A binder for the NTF2 fold immunity protein domain-containing protein of Pseudomonas faced a surface of mixed chemistry. The site ran across strands, loops and part of a helix, with a few nonpolar groups scattered among charged and polar side chains. Covering such a surface displaces water, and the binder must make up for that loss through close fit and hydrogen bonds of its own.

The target sequence: MSPSERLQDFLLKMYEWEVGFHAEKRSDAYRADSEYRTNANEVARKRLVAIFSKSLSMKASVALGSARLDTLGAGQPPEYEQTILTDTEEQLDKATNIQAVRKKGLKQRYRYTVIVERDEPKIDEVSVWRASSEKWERRHAI

The starting design, a helical minibinder of 80 residues: MSRSKKREVKKEGREELREYLEEVRKKGEDPDRQSIEFFLYSVLDPEEFERMKRKLRGYKDPLEYLEAALREMDRLLDSE

The two are predicted to dock like this:
Amino acid sequence: MSPSERLQDFLLKMYEWEVGFHAEKRSDAYRADSEYRTNANEVARKRLVAIFSKSLSMKASVALGSARLDTLGAGQPPEYEQTILTDTEEQLDKATNIQAVRKKGLKQRYRYTVIVERDEPKIDEVSVWRASSEKWERRHAI
Amino acid sequence: MSRSKKREVKKEGREELREYLEEVRKKGEDPDRQSIEFFLYSVLDPEEFERMKRKLRGYKDPLEYLEAALREMDRLLDSE
């Protein structure tokens, strides 16, 4: 599996999670029943942990994962509907940087850093383009 | 970055927030609070962003958060 294929798979799985849980939060059962809601949240959290476990490095799972696990943020349009900019792929010493842009909603430009960990490509960092400073800034949440 | 370039970035950011609010209202869906916060981070300088965070911290509903963010961007730009 290439770094680009890892990123594509991660974005797809996050997109599916985001769309699915957004719809769940708007269901009648979720809105009406607190016990259902608690259980649905726990299922959603476990699915997100599974995505992170497969796609993120150990460092990134710890450093980036906690915010979304706390909030279970899943708005519209989906953040993870992104276009990977394949012509931005840059091989560095022990990592590959790949840029992507959010397709709908608020414009965001991301740079994903993919490393090899235990013979698998893993996302290790994500940065966003900060227009106010014209610099890439490391994001502390995914 | 010059003062006029920074203002231009903020004006464009305000317009993007307005368009986003119109889209989510039209579809009757909730915006993504985390992406709004990161967007504000990207268009505001550090001091402006910290002030914005303080002004917005009481808004738990994502749509109300977006509405408040747009109002505060308007106030920020009007004061310049």

All structures and binding outcomes described here were computed, and none was measured.

In the starting model, Leu17 and Tyr20 of the binder's first helix joined Ile36 and Phe39 of its second around target Leu106. The loop between these helices met target Arg26 and Gln76, while the end of the second helix formed hydrogen bonds with target Arg130, Ala131 and Ser132.

Round 1 introduced F38Q, and predicted affinity was essentially unchanged. Phe38, in the binder's second helix, had rested against target Arg139 and Ala141, whereas glutamine only grazed Gln108 and Arg139. The aromatic contacts apparently offered little net benefit. The starting design remained the baseline, to be replaced only by a variant that scored above it.

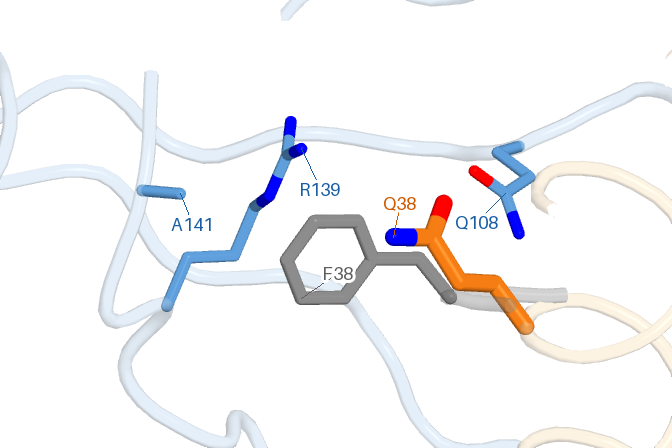
F38Q is shown with the old side chain in gray, the new one in orange, and target Gln108, Arg139 and Ala141 in blue. Each close-up shows one of several predicted models, with close polar atoms joined by dashes; a bond that most other predictions lack is treated as absent in the text.

In round 2, I36M scored level with the baseline. Methionine took over isoleucine's contact with target Leu106, a plausible exchange of one nonpolar side chain for another. Elsewhere, binder Ser42 settled against target Arg130, and binder Tyr20 lost its hydrogen bond to the backbone of target Gln76.

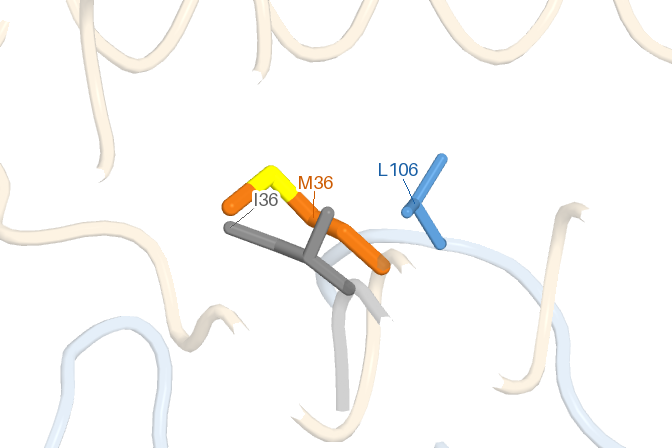
The I36M mutation is shown beside target Leu106.

Round 3 combined D32S/S42E/E50H, with no appreciable effect on predicted binding. Serine at binder loop position 32 removed a negative charge near target Glu18 and Glu79. Binder Glu42 kept the existing backbone hydrogen bonds, bonded to target Gln108 and lay against Val128, while position 50 made no lasting target contact in either form. However, binder Tyr20 and Ile36 lost their respective contacts with target Gly105 and Leu106, so gains and losses may have cancelled.

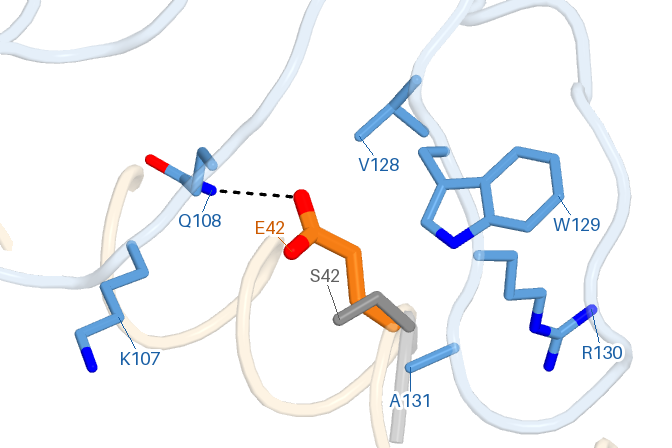
S42E is shown with target Lys107, Gln108 and the stretch from Val128 to Ala131.

With F38V in round 4, predicted affinity increased. Where phenylalanine had leaned on target Arg139 and Ala141, valine fitted against Gln108 and Val128. Its compact, branched side chain probably suited this patch better, and the gain came even though binder Tyr20 left target Gly105 and binder Tyr41 lost its side-chain hydrogen bond to target Arg130. F38V was carried forward.

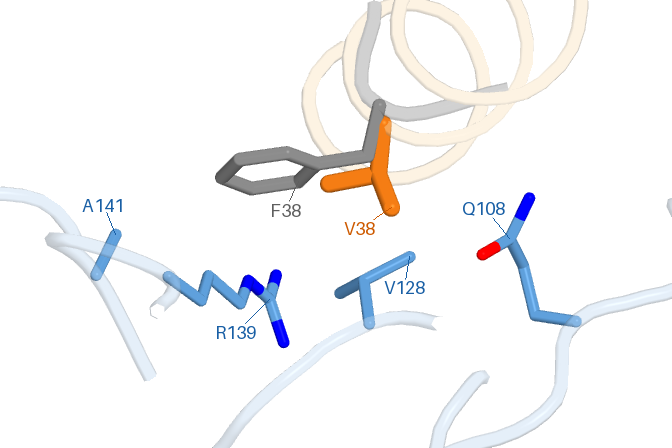
F38V is shown among target Gln108, Val128, Arg139 and Ala141.

Round 5 shortened the same residue with V38A, which was predicted to weaken binding. Alanine lost the contact with target Val128 and scarcely reached Gln108. The binder's Tyr20 and Tyr41 recovered the interactions lost in the previous round, but this did not compensate. A lone methyl group seemed too small for the space, and valine stayed.

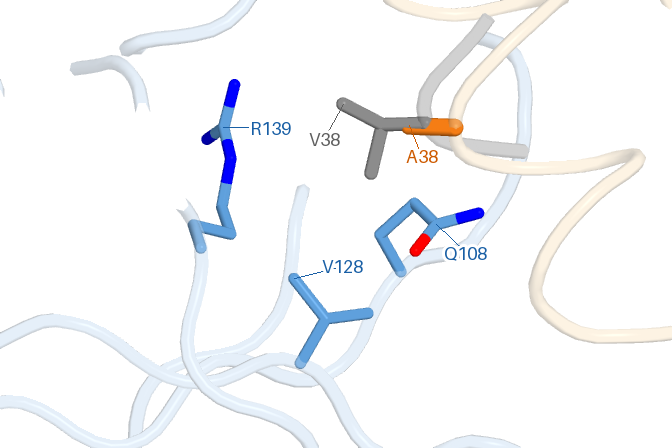
V38A is shown with target Gln108, Val128 and Arg139.

The Q34R mutation of round 6 scored about the same as the baseline. Gln34, in the binder's second helix, had only skirted the target. Arginine formed a salt bridge with target Glu79, hydrogen-bonded to the backbone of Ile142 and lay along Arg68. It also brought positive charge close to target Arg68 and Arg139, and that repulsion may have offset the attractions.

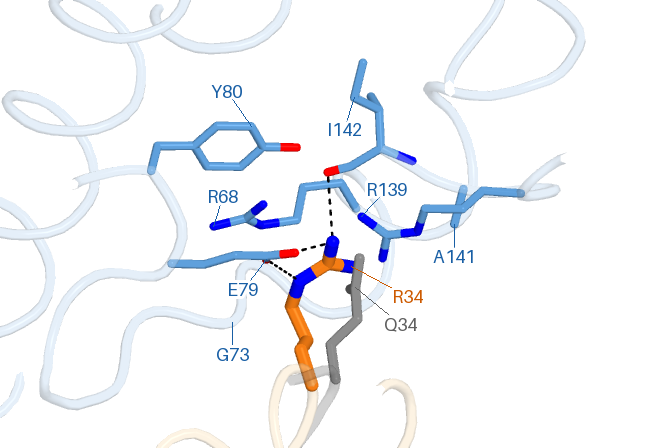
Q34R is shown with target residues including Arg68, Glu79, Arg139 and Ile142.

In round 7, S35D left predicted affinity where it was. A hydrogen bond from this second-helix position to target Arg102 became a salt bridge. Among several shifts elsewhere, binder Tyr20 and Asp30 lost hydrogen bonds to the backbone of target Gln76. Those losses, or the cost of stripping water from a carboxylate, could have absorbed any benefit, and serine was retained.

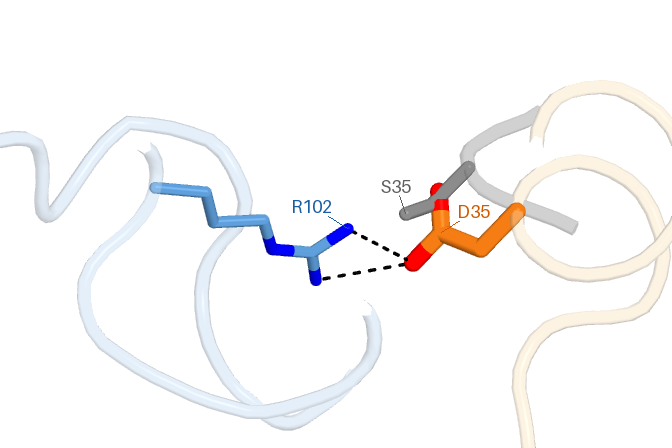
S35D is shown next to target Arg102.

Round 8 brought E29W, which was predicted to strengthen binding. Glu29, in the loop after the binder's first helix, had contacted target Gln76, and tryptophan extended the contact to Pro77. Aromatic faces associate well with proline rings, which offered a likely explanation. Binder Asp30 also gained a hydrogen bond to target His22, and binder Glu16 and Tyr20 closed against target Leu106 and Gly105, although binder Val38 eased away from target Val128. The baseline now held E29W/F38V.

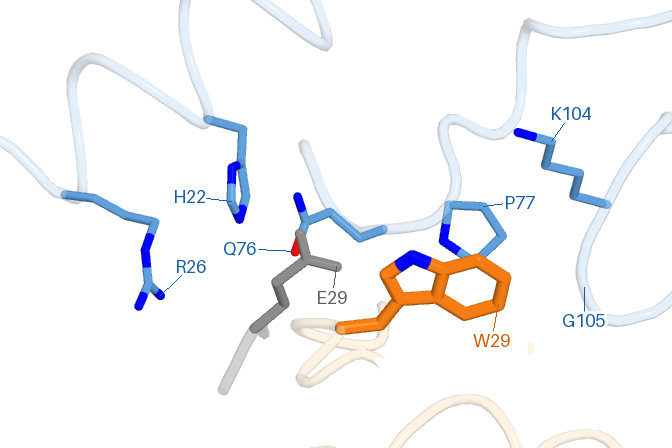
E29W is shown with target His22, Arg26, Gln76, Pro77, Lys104 and Gly105.

When round 9 placed E16Y in the first helix, predicted affinity decreased. Binder Glu16 had lain against target Leu106 and hydrogen-bonded to the backbone of Lys107. Tyrosine lost that bond and only brushed Leu106. A carboxylate on a flexible arm is a good partner for a backbone amide, and the bulky ring presumably could not reproduce its geometry. Glutamate was kept.

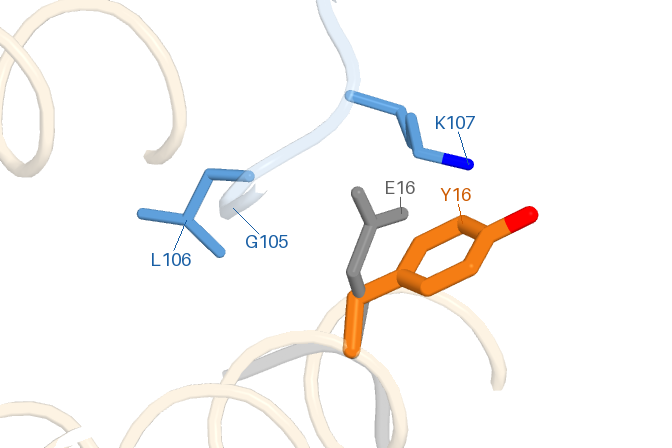
E16Y is shown beside target Gly105, Leu106 and Lys107.

Round 10 tested I36Q, which scored on a par with the baseline. Glutamine maintained the contact with target Leu106, perhaps through its methylene groups, while binder Tyr20 lost its hydrogen bond to the backbone of target Gln76. Position 36 thus appeared not to require a wholly nonpolar side chain.

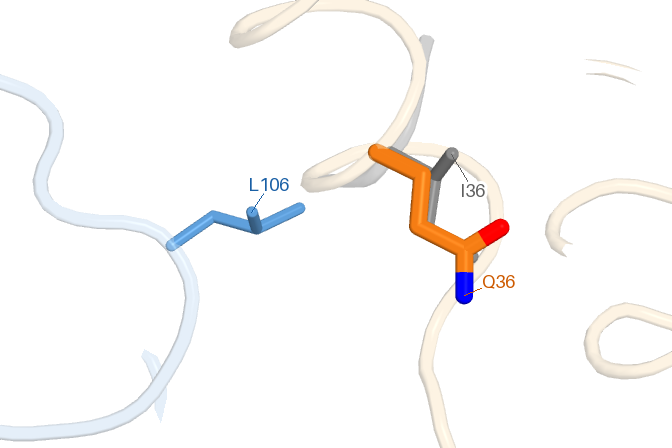
I36Q is shown with target Leu106.

In round 11, V43W was predicted neither to strengthen nor to weaken binding. At the end of the binder's second helix, valine had made only glancing contact with target Ser132, whereas tryptophan rested on Ala131. Binder Ser42 gained a hydrogen bond to target Gln108, but binder Glu16 lost its hold on target Leu106 and Lys107, and the side chain of binder Tyr41 its bond to target Arg130. The added bulk seemed to trade old contacts for new ones.

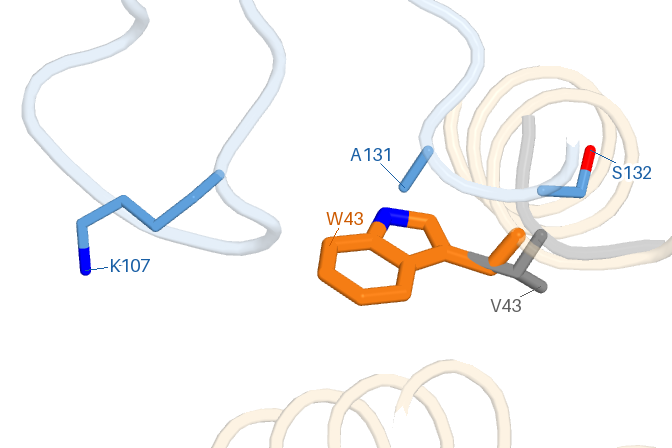
V43W is shown with target Lys107, Ala131 and Ser132.

Round 12 tried V38S, and predicted affinity held steady. In this baseline, valine sat only loosely against target Gln108, Val128 and Arg139. Serine hydrogen-bonded to Gln108 through both side chain and backbone. Its hydroxyl may have compensated for small size in a way unavailable to alanine, although the two were tested on different baselines. Valine remained in place.

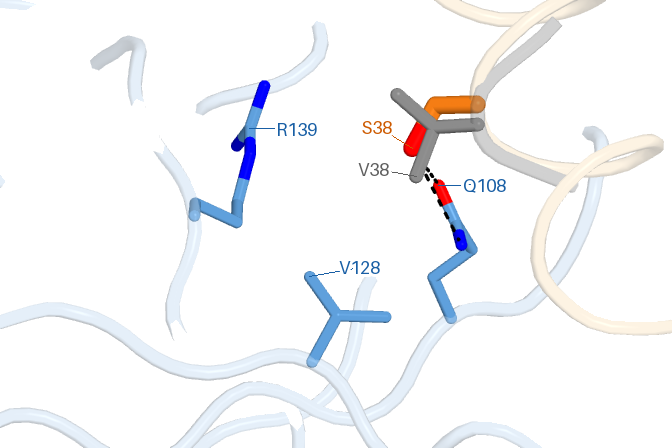
V38S is shown among target Gln108, Val128 and Arg139.

The I36L variant of round 13 scored below the baseline and was set aside. Isoleucine had fitted snugly against target Leu106, but leucine hardly met it. Since methionine and glutamine had each preserved both that contact and predicted affinity, shape probably mattered more here than hydrophobicity. Moving the branch one carbon outward seemed enough to spoil the fit.

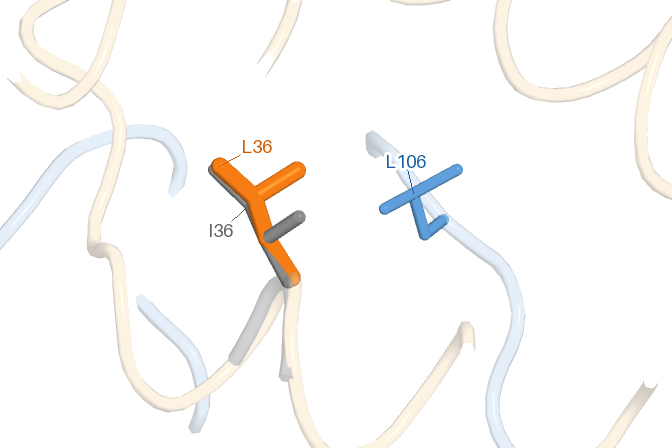
I36L is shown next to target Leu106.

Round 14 combined E16D/L17I/D45P and produced no clear change in predicted binding. Binder Asp16 and Ile17 both drew back from target Leu106, and the shorter acid lost the hydrogen bond to the backbone of target Lys107. Proline at binder loop position 45 stayed, like aspartate, at the fringe of target Arg130 and Ser132. The contacts did not explain why these losses were tolerated.

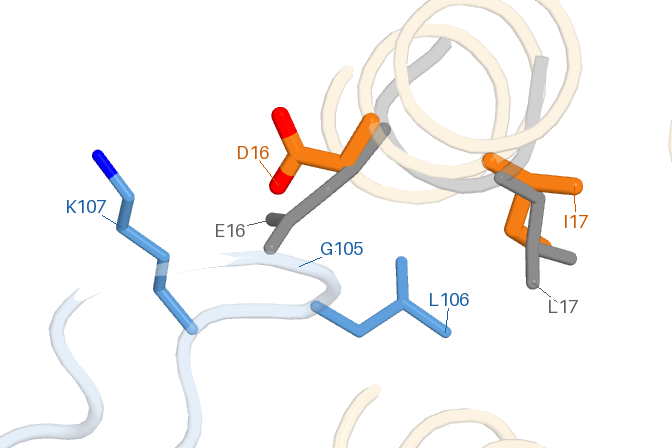
E16D and L17I are shown with target Gly105, Leu106 and Lys107.

With Y41W in round 15, predicted affinity increased greatly. Like tyrosine, tryptophan at this second-helix position lay across target Val128, Arg130 and Glu137 and kept a hydrogen bond from its backbone to Arg130. The tyrosine hydroxyl's bond to Arg130 disappeared, as did binder Pro46's contact with that residue and binder Tyr20's bond to target Gln76. No new partner accounted for the gain, but the broader indole may have covered the valine and the long charged side chains more completely. Y41W joined E29W/F38V in the baseline.

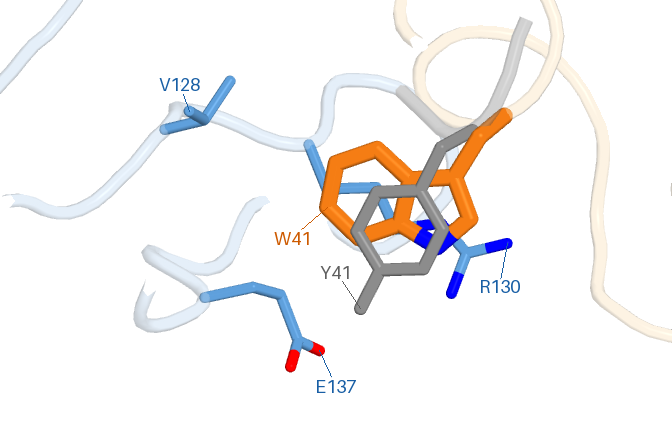
Y41W is shown with target Val128, Arg130 and Glu137.

Round 16 introduced S35D/F39H/M73V, which scored above the baseline. Binder Ser35 had by then only slight contact with the target. Aspartate formed a salt bridge with target Arg102 and a backbone hydrogen bond to Gln108, despite lying near the like charge of Glu79. Binder His39 preserved phenylalanine's contact with target Leu106, and position 73, in the fourth helix, had no steady target partner before or after. Binder Ser42 gained hydrogen bonds to the backbone of target Trp129 and Ala131, while binder Tyr20 left target Pro77. The richer polar network may have helped, but no single mutation could be credited, particularly as S35D alone had been neutral on an earlier baseline. All three were carried forward.

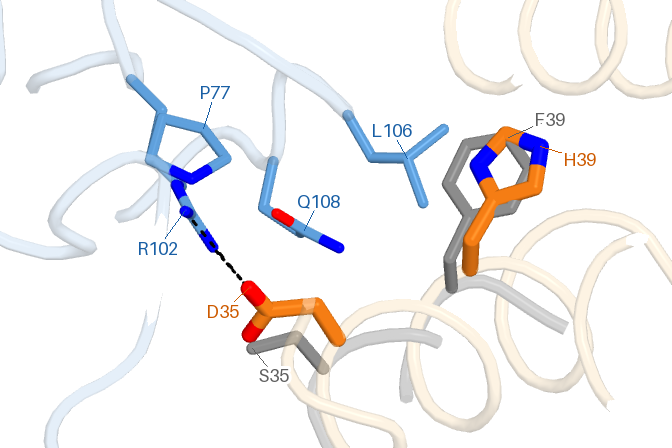
S35D and F39H are shown with target Pro77, Arg102, Leu106 and Gln108.

In round 17, D45I made no evident difference to predicted affinity and was not adopted. Aspartate and isoleucine alike merely skimmed target Arg130 and Ser132, suggesting that this binder loop position was too peripheral for its charge to matter much.

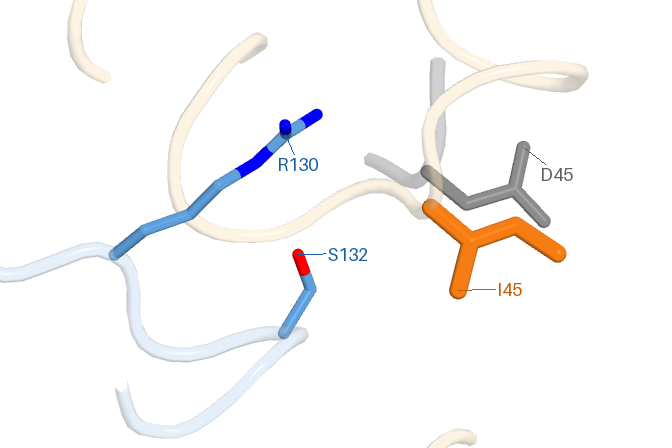
D45I is shown near target Arg130 and Ser132.

The best design was therefore that of round 16, carrying E29W/S35D/F38V/F39H/Y41W/M73V. It scored far above the starting design, and its interface was predicted with confidence.

Its sequence: MSRSKKREVKKEGREELREYLEEVRKKGWDPDRQDIEVHLWSVLDPEEFERMKRKLRGYKDPLEYLEAALREVDRLLDSE

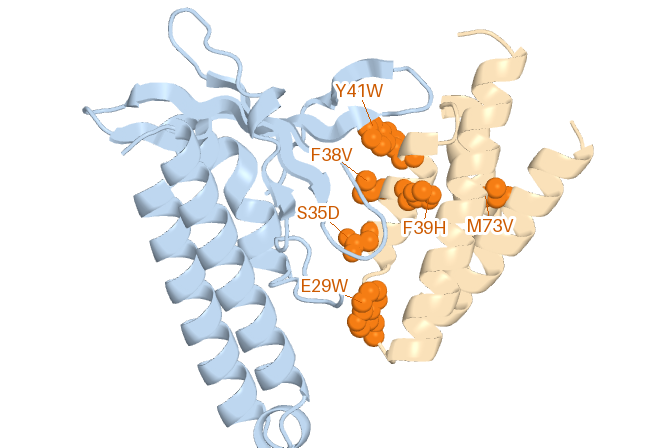
The whole final complex is shown with the target in pale blue, the binder in pale orange, and the side chains that differ from the start as orange spheres.

Taken together, the predictions favored broad aromatic side chains at two binder positions: tryptophan at 41, over target Val128, Arg130 and Glu137, and tryptophan at 29, against target Gln76, Pro77 and Lys104. Position 38 was best served by a compact residue able to engage target Gln108, either valine or a hydrogen-bonding serine. Around target Leu106, the favored binder placed Glu16, Leu17, Tyr20 and a ring at 39, with isoleucine, methionine or glutamine acceptable at 36. Polar anchors completed the modelled interface: binder Asp30 paired with target Arg26, binder Asp35 with target Arg102 (favored only as part of S35D/F39H/M73V), and binder Ser42 with the target backbone from Trp129 to Ser132.

The predictions argued against alanine at binder position 38, leucine at 36 and tyrosine at 16, each of which loosened an existing contact. They also gave no reward for arginine at 34, beside the target's own arginines, or for tryptophan at 43, whose new contact came at the expense of others.